The target is a putative SnoaL-like aldol condensation-catalyzing enzyme from Streptomyces: MSTPEQNRELVLTAFDTLFGKRDYEAAQEFWSEDYRQHSRHIPPGREGLFDLVRALPATLRYDNQLAVAEGDYVMLYGRYSGTGDAAAVVADVVHVENGRLTEHWDVWEDEASRAESASGLPMFGDHFPPDRAG

The starting design is a 64-residue helical minibinder: VYRRAFEFFRRLANNMSERAFRDAIREEEAYEALYRLLEDSRLSEREKERLLRDLERAYREARR

Predicted starting complex, target first:
């Protein structure tokens, strides 16, 4: 049985393997065959997730700001960029079992520019993205 | 030609730009992934058939 710390490192490594390196063969060792997806934006299963990433441009980038683990769950606060006009700031929740990612949930929000921010503070990191054209 | 298919995928992958979509339909691996995503979607069979035809046509034209 893995510790919460081991689960956190596992999930971060898995995310880098898939979204960073786009190494689908290696990623199969991290995502279980019966992986279940609850995202409104991702088709079901491991194959749906991998196909979504395959369809996205090579400029896709994931940046993590915070990862915390409790029991068999890891929660990530991160940013997906390089695929569209605005980046998405995403909270990902991942269940880990037997050293593999077995289930996933998320919530997404478009990253606010300075002009779009009521608080005047960025949603991610220390800097606002540039204002969107149009 | 491909606008209906692009609009479907833009909703599926919230961050996909039209430029990214056009690039994907020029590459076999990315195109095949788009095809499977559409085929496995929750759309009706009629909608799937229509969009799959649009996607296939766009792929053929992009390879020209």
């Amino acid at each position: 049985m893995s510790t919460p710390e081991q689960n956190r490192e596992l999930v971060l490594t898995a995310f880098d393997t898939l979204f960073g390196k786009r190494d689908y063969e290696a990623a199969q060792e991290f995502w279980s065959e019966d992986y279940r997806q609850h995202s409104r934006h991702i088709p079901p299963g491991r194959e749906g997730l991998f196909d979504l990433v395959r369809a996205l441009p090579a400029t896709l980038r994931y940046d993590n700001q915070l990862a915390v683990a409790e029991g068999d769950y890891v929660m990530l606060y991160g940013r997906y960029s390089g695929t569209g006009d605005a980046a998405a700031v995403v909270a990902d929740v991942v269940h880990v079992e037997n050293g593999r990612l077995t289930e996933h949930w998320d919530v997404w929000e478009d990253e606010a520019s300075r002009a779009e921010s009521a608080s005047g503070l960025p949603m991610f990191g220390d800097h606002f993205p540039p204002d969107r054209a149009g | 030609v491909y606008r209906r298919a692009f609009e479907f995928f833009r909703r599926l992958a919230n961050n996909m730009s039209e430029r990214a979509f056009r690039d994907a339909i020029r590459e076999e691996e990315a195109y095949e992934a788009l095809y499977r995503l559409l085929e496995d979607s929750r759309l009706s069979e009629r909608e799937k058939e229509r969009l799959l035809r649009d996607l296939e046509r766009a792929y053929r034209e992009a390879r020209r």

The site centres on a target helix that carries E47, G48, D51, L52, R54 and A55, mixing charged side chains with nonpolar surface. Target loops add H41, P43, L56, P57, T83, G84 and A86, and the strands contribute W108 and D110. All structures and binding outcomes here are computed predictions, with no measurements behind them.

In the starting design, binder helix 3 lies against the target helix through A33, L34, R36 and L37, with R36 forming a salt bridge to target D51. L12 on binder helix 1 rests on target P43. In the binder loop that follows, N14 meets target H41 and W108, and S17 makes a backbone hydrogen bond with target T83. A20 on binder helix 2 sits against target P57. This design is the current lead at the outset, and each mutant is built on the best design so far and compared with it.

The first mutant tries A33Y, and predicted binding to the target drops. Binder A33, on helix 3, fits its methyl group against target D51, R54 and A55. The tyrosine mutant cannot be placed reliably on the target, so its contacts are unknown, but an aromatic ring probably needs more room than the two helices leave between them. Alanine stays.

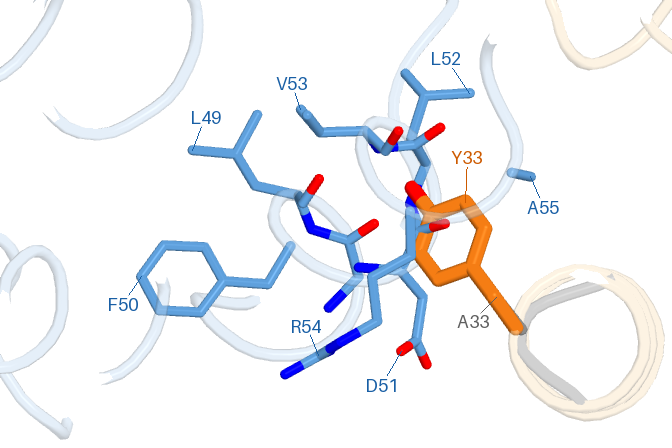
A33Y laid onto the earlier design's pose, with the old side chain in gray, the new one in orange and target residues, including D51, R54 and A55, in blue. Each close-up shows one of several predicted models, with close polar atoms joined by dashes; only those that persist from model to model count as bonds in the text.

With D40R in place, the target is predicted to be engaged better than by the current lead. Binder D40, further along helix 3, has no steady partner, whereas the arginine forms a salt bridge with target D51. The swap replaces a short acidic side chain with a long basic one that can reach a carboxylate already paired with binder R36, which plausibly accounts for the gain. D40R is carried forward.

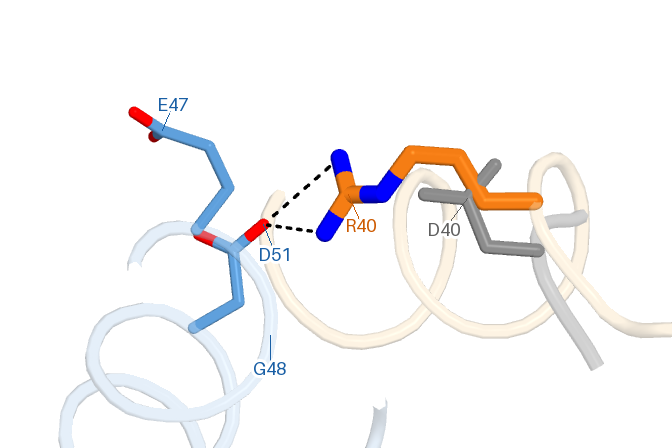
D40R on the binder, with target E47, G48 and D51.

L12K and M16R, applied together, yield a much looser binder in the model. Binder L12 covers target P43, and binder M16, in the loop, grazes target A55, L56 and D85. Both swaps put a positive charge where a hydrophobic side chain lies near largely nonpolar surface, and no dependable bound arrangement emerges. Stripping water from those charges may be costly, though the two effects cannot be separated. Neither swap is kept.

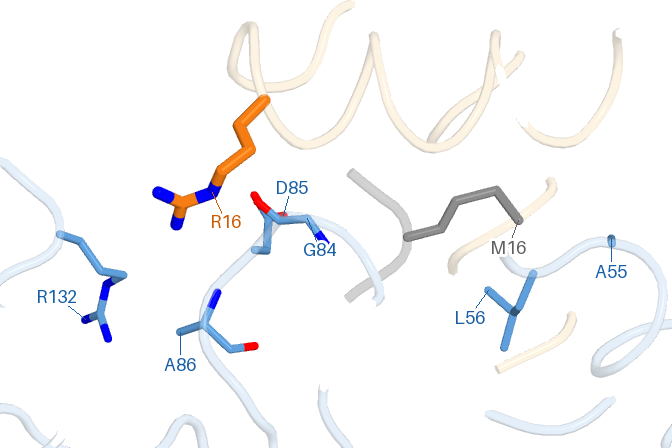
M16R laid onto the earlier design's pose, near target A55, L56, D85 and R132.

The mutant carrying N15S and S17R suffers a large loss of predicted affinity. In the current lead, loop residue N15 lies against target W108 and hydrogen-bonds through its backbone to target T83, while binder S17 bonds to the T83 backbone and touches target G84. The mutant's position on the target is uncertain. Serine may be too short to reach W108, or arginine too bulky for the close approach of the two loops. The lead is unchanged.

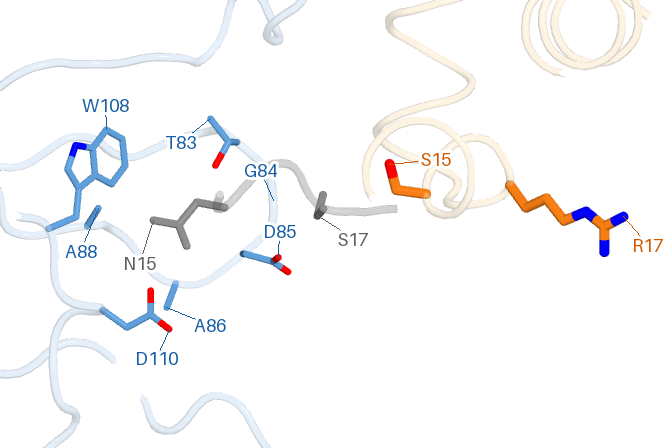
N15S and S17R laid onto the earlier design's pose, with target T83, G84, W108 and D110.

If L12R, A30M and L37P go ahead, the current lead is expected to remain the better binder by far. Binder L12 and L37 both lean on target P43, L37 also meets target G48 and D51, and binder A30 skims target R54 and A55. The model finds no convincing complex for the mutant. Proline is an obvious suspect, since it removes the leucine side chain and interrupts the hydrogen bonding of helix 3, but the other two swaps may contribute. All three are dropped.

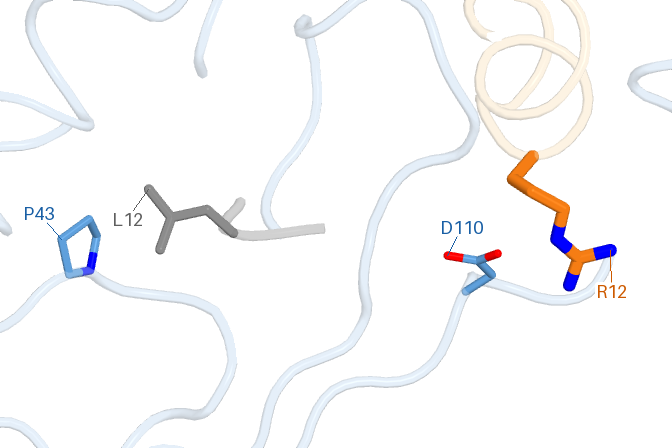
L12R laid onto the earlier design's pose, with target P43 and D110.

The next mutant tries L12N, A13G and R22E, and modelled binding falls. Before the swaps, binder L12 contacts target P43, binder A13 just reaches target L52, and binder R22 on helix 2 has no consistent contact. The new contacts cannot be read with confidence. Asparagine is a poorer match than leucine for a proline ring, and glycine may loosen the end of helix 1. The current lead stands.

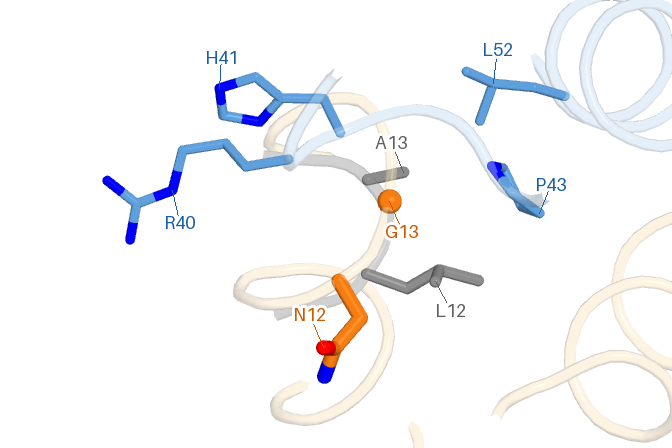
L12N and A13G on the binder, with target R40, H41, P43 and L52.

With L12E, A13V and R36V in place, predicted engagement of the target is far worse than with the current lead. Binder R36 forms a salt bridge with target D51, although it also lies near the like charge of target R54. Valine would relieve that repulsion but cannot make the bridge. On helix 1, glutamate replaces the leucine that covers target P43, and a branched side chain replaces the alanine near target L52. Without a trustworthy structure, any of these could be responsible, and none is retained.

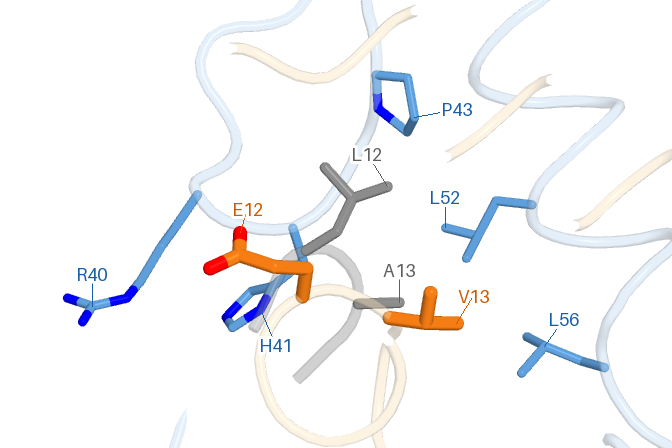
L12E and A13V on the binder, with target H41, P43, L52 and L56.

Applying S17D and A30S yields a binder that is predicted to be looser. Binder S17 hydrogen-bonds to the backbone of target T83 beside G84, and binder A30 makes light contact with target R54 and A55. How the mutant docks is unresolved. An aspartate side chain cannot donate a hydrogen bond as serine can, and it would bring negative charge near target D85, while serine at position 30 favors a helix less than alanine does. Both swaps are set aside.

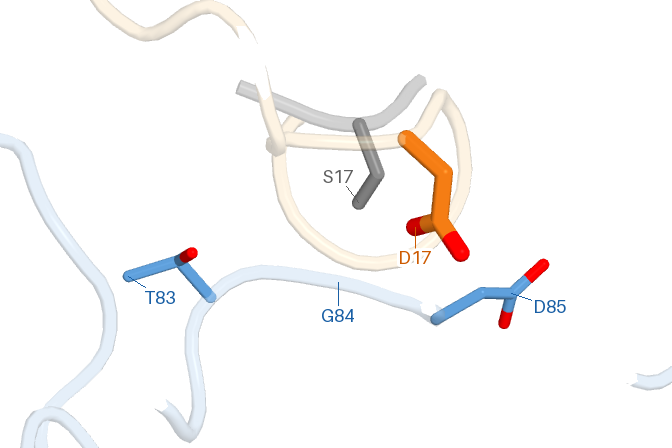
S17D on the binder, with target T83, G84 and D85.

The M16S and A33E mutant loses a great deal of computed affinity. Binder M16 has only glancing contacts, but binder A33 sits directly against target D51, R54 and A55. The mutant has no well-defined binding mode. A glutamate at position 33 would probably crowd the target helix and repel D51, though shortening the methionine may also matter. The lead keeps both original residues.

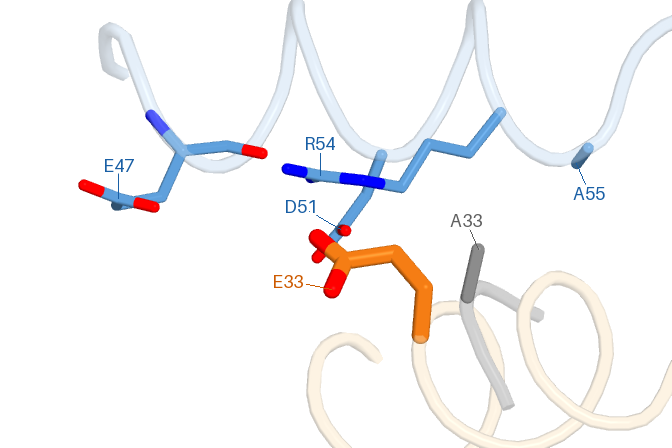
A33E laid onto the earlier design's pose, with target E47, D51, R54 and A55.

If A33Y goes ahead, this time on the design carrying D40R, the current lead is predicted to be much the better binder. The snug fit of binder A33 against target D51, R54 and A55 again gives way to an uncertain placement. The added salt bridge does not rescue tyrosine, and the failure of this single swap in two backgrounds supports the inference that space here is tight. A33 remains.

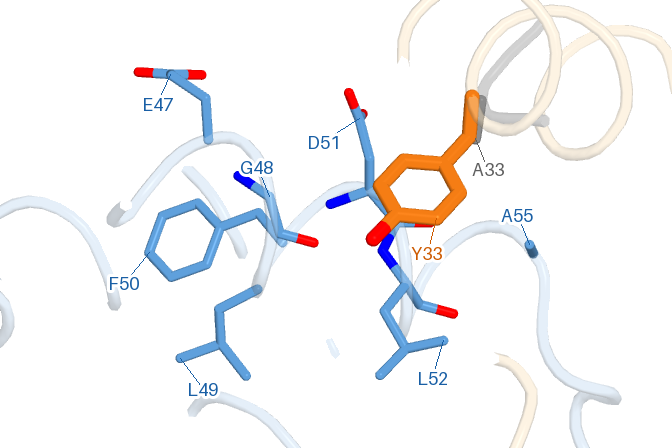
A33Y laid onto the earlier design's pose, with target E47, G48, D51, L52 and A55.

A mutant tries N14G, N15R and D23E together, and binding rises sharply, according to the model. Binder N14 rests against target H41, and the glycine that replaces it makes a backbone-to-backbone hydrogen bond with that residue. Binder R15 keeps the asparagine's contact with target W108, lies against target H41 and adds a salt bridge to target D110. On helix 2, D23 has no steady contact and E23 only brushes target P57.

Arginine suits this patch, because its long side chain can run along aromatic rings and still deliver a charge to a carboxylate. Glycine may give the loop the freedom to settle against H41. The contacts point to these two loop swaps, but no mutant isolates either, and all three swaps pass into the current lead.

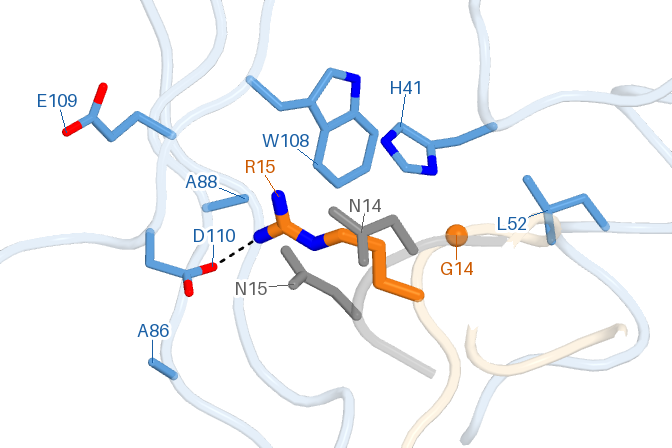
N15R and N14G on the binder, with target H41, A86, W108 and D110.

With A13I, R36K and L37W in place, the target is engaged far less well in the model than by the current lead. Binder A13 lies just within reach of target H41 and L52, binder R36 pairs with target D51, and binder L37 fits among target P43, G48 and D51. No reliable complex is obtained. Lysine preserves the charge, so the added bulk of isoleucine and tryptophan seems the likelier problem, though its different reach could count too. The swaps are discarded.

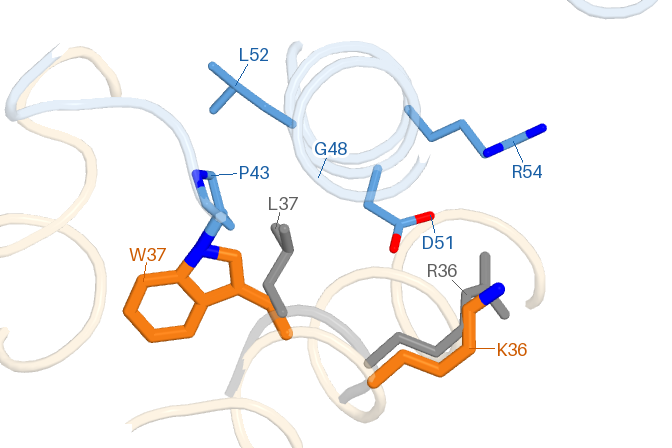
L37W and R36K on the binder, with target P43, G48, D51, L52 and R54.

L12P, A30L and L37E, applied to the current lead, yield a far weaker predicted binder. In this lead, binder L12 lightly contacts target R40, H41 and I42, binder A30 sits on target A55, and binder L37 still meets target P43, G48 and D51. The mutant's contacts are undetermined, and each swap has a plausible cost. Proline can distort helix 1, leucine may crowd target A55, and glutamate would put an acid beside target D51. None goes forward.

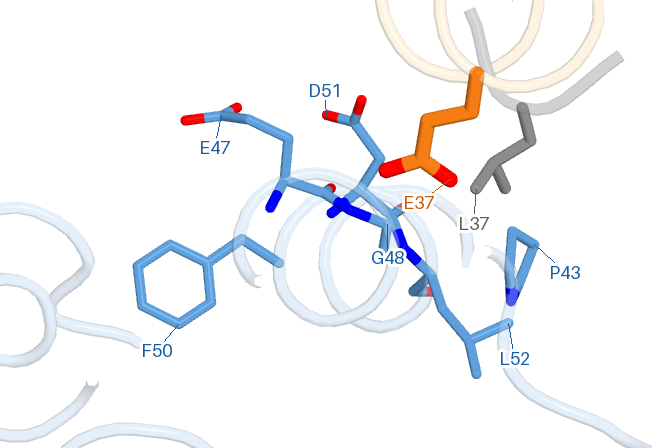
L37E laid onto the earlier design's pose, with target P43, E47, G48 and D51.

The R4N and R11D mutant gains predicted affinity. Binder position 4, near the N terminus, has no steady target contact in either form, and position 11 on helix 1 only grazes target H41 before and after. Elsewhere the interface shifts: binder F9 gains contact with target A55, and binder A24 with target P57. Binder A20 leaves P57, and binder S17 loses a hydrogen bond to the backbone of target T83 and a contact with target D85. The contacts of the swapped residues do not explain the gain, so the effect may be indirect. Both swaps join the current lead.

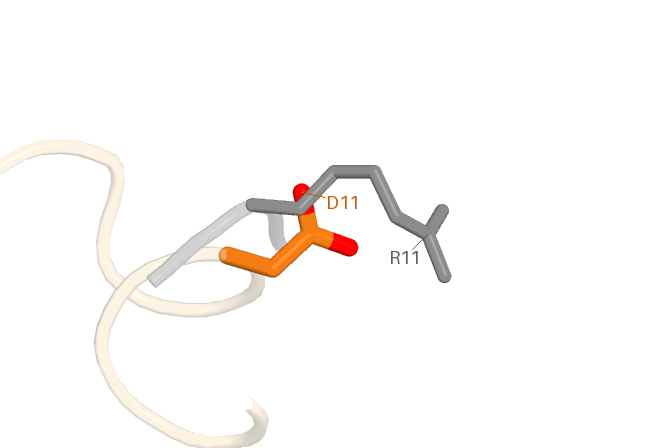
R11D on the binder, with no target residue close enough to be drawn.

If A13G and A30Y go ahead, the current lead is expected to bind better by a wide margin. Binder A13 lies at the edge of contact with target H41, L52, L56 and W108, and binder A30 is set against target A55. The model cannot settle on a position for the mutant. Glycine removes a methyl group and may destabilize helix 1, while tyrosine may be too large for the gap at A55. Both alanines stay.

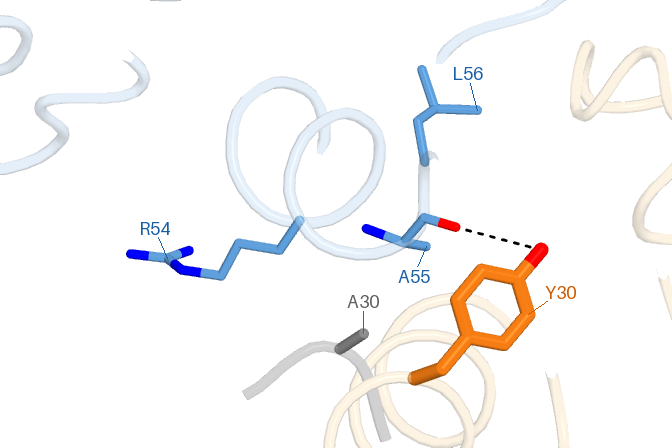
A30Y on the binder, with target R54, A55 and L56.

Another mutant tries D11L, A13K and L37Y, and computed binding drops steeply. Binder D11 has only a marginal contact with target H41, binder A13 faces the mostly hydrophobic patch around target L52 and W108, and binder L37 rests on target P43 and D51. The new interface is too uncertain to describe. Partly burying a lysine could be costly, as could forcing a rigid ring into the leucine's place. The lead does not change.

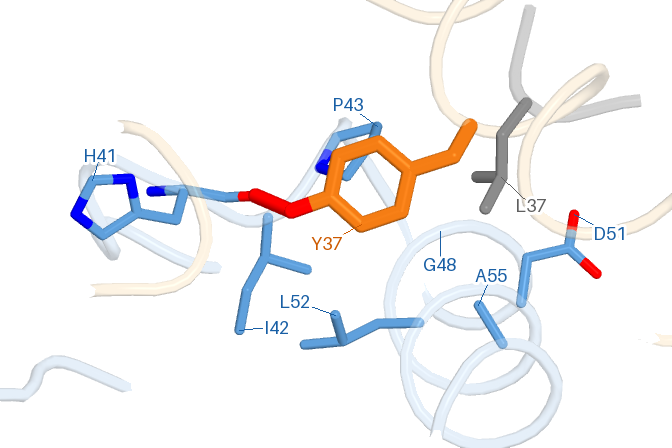
L37Y on the binder, with target H41, P43, G48, D51 and L52.

With A24R in place, the target is predicted to be engaged less well than by the current lead. Binder A24, on helix 2, touches target P57. The arginine contacts target A55, L56 and P57 and hydrogen-bonds to the backbone of target R54 and L56. However, it also approaches the positive charge of target R22, and binder L12 loses its backbone hydrogen bond to target H41. The repulsion and the lost bond may outweigh the added contacts, and alanine is retained.

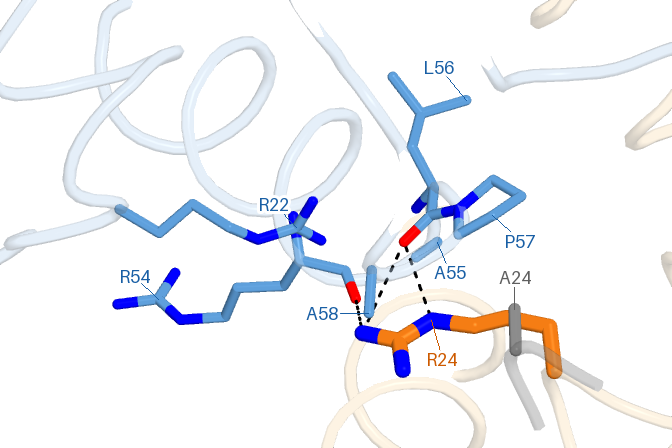
A24R on the binder, with target R22, R54, A55, L56 and P57.

The best design of the series carries R4N, R11D, N14G, N15R, D23E and D40R, and is predicted to bind far better than the start: VYRNAFEFFRDLAGRMSERAFREAIREEEAYEALYRLLERSRLSEREKERLLRDLERAYREARR

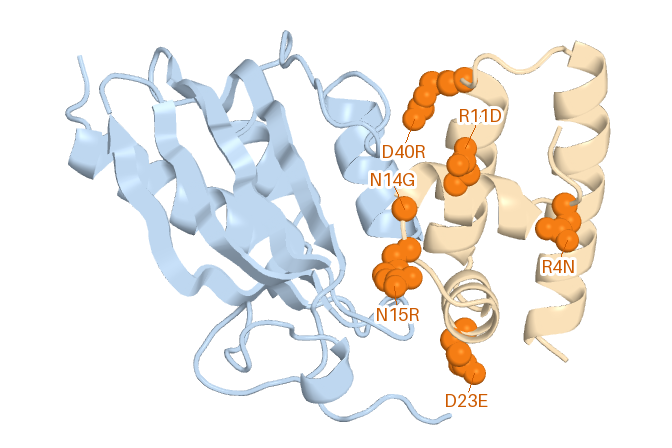
The whole final complex, with the target in pale blue, the binder in pale orange and the side chains that differ from the start as orange spheres.

For this target, the predictions favor arginines that reach its acidic residues. In the confidently modelled final complex, binder R36 and R40 both pair with target D51, and binder R15 pairs with target D110 while hydrogen-bonding to target T83 and A86. D40R is the only gain traced to a single swap, and R15 is supported in company with G14 and E23. Binder E29 supplies the opposite charge for target R54, and binder S17 holds the loop to target T83 through its backbone. Binder N4 and D11 are favored as a pair, with no clear contact to explain why.

Between the charged anchors, the predictions favor nonpolar side chains matched to the space available. Leucines at binder positions 12 and 37 cover target P43, while binder F9 and M16 meet target A55 and P57, respectively. Alanine suits binder positions 24 and 33, where single swaps test it, and probably 13 and 30, where the evidence comes only from combined swaps.

The predictions disfavor a large side chain at binder position 33 and an arginine at position 24, near target R22. With less certainty about the individual swaps, they also argue against bulk at 30, aromatic rings at 37, polar or charged residues at 12, 13 and 16, acids facing target D51, and proline or glycine within the contacting helices.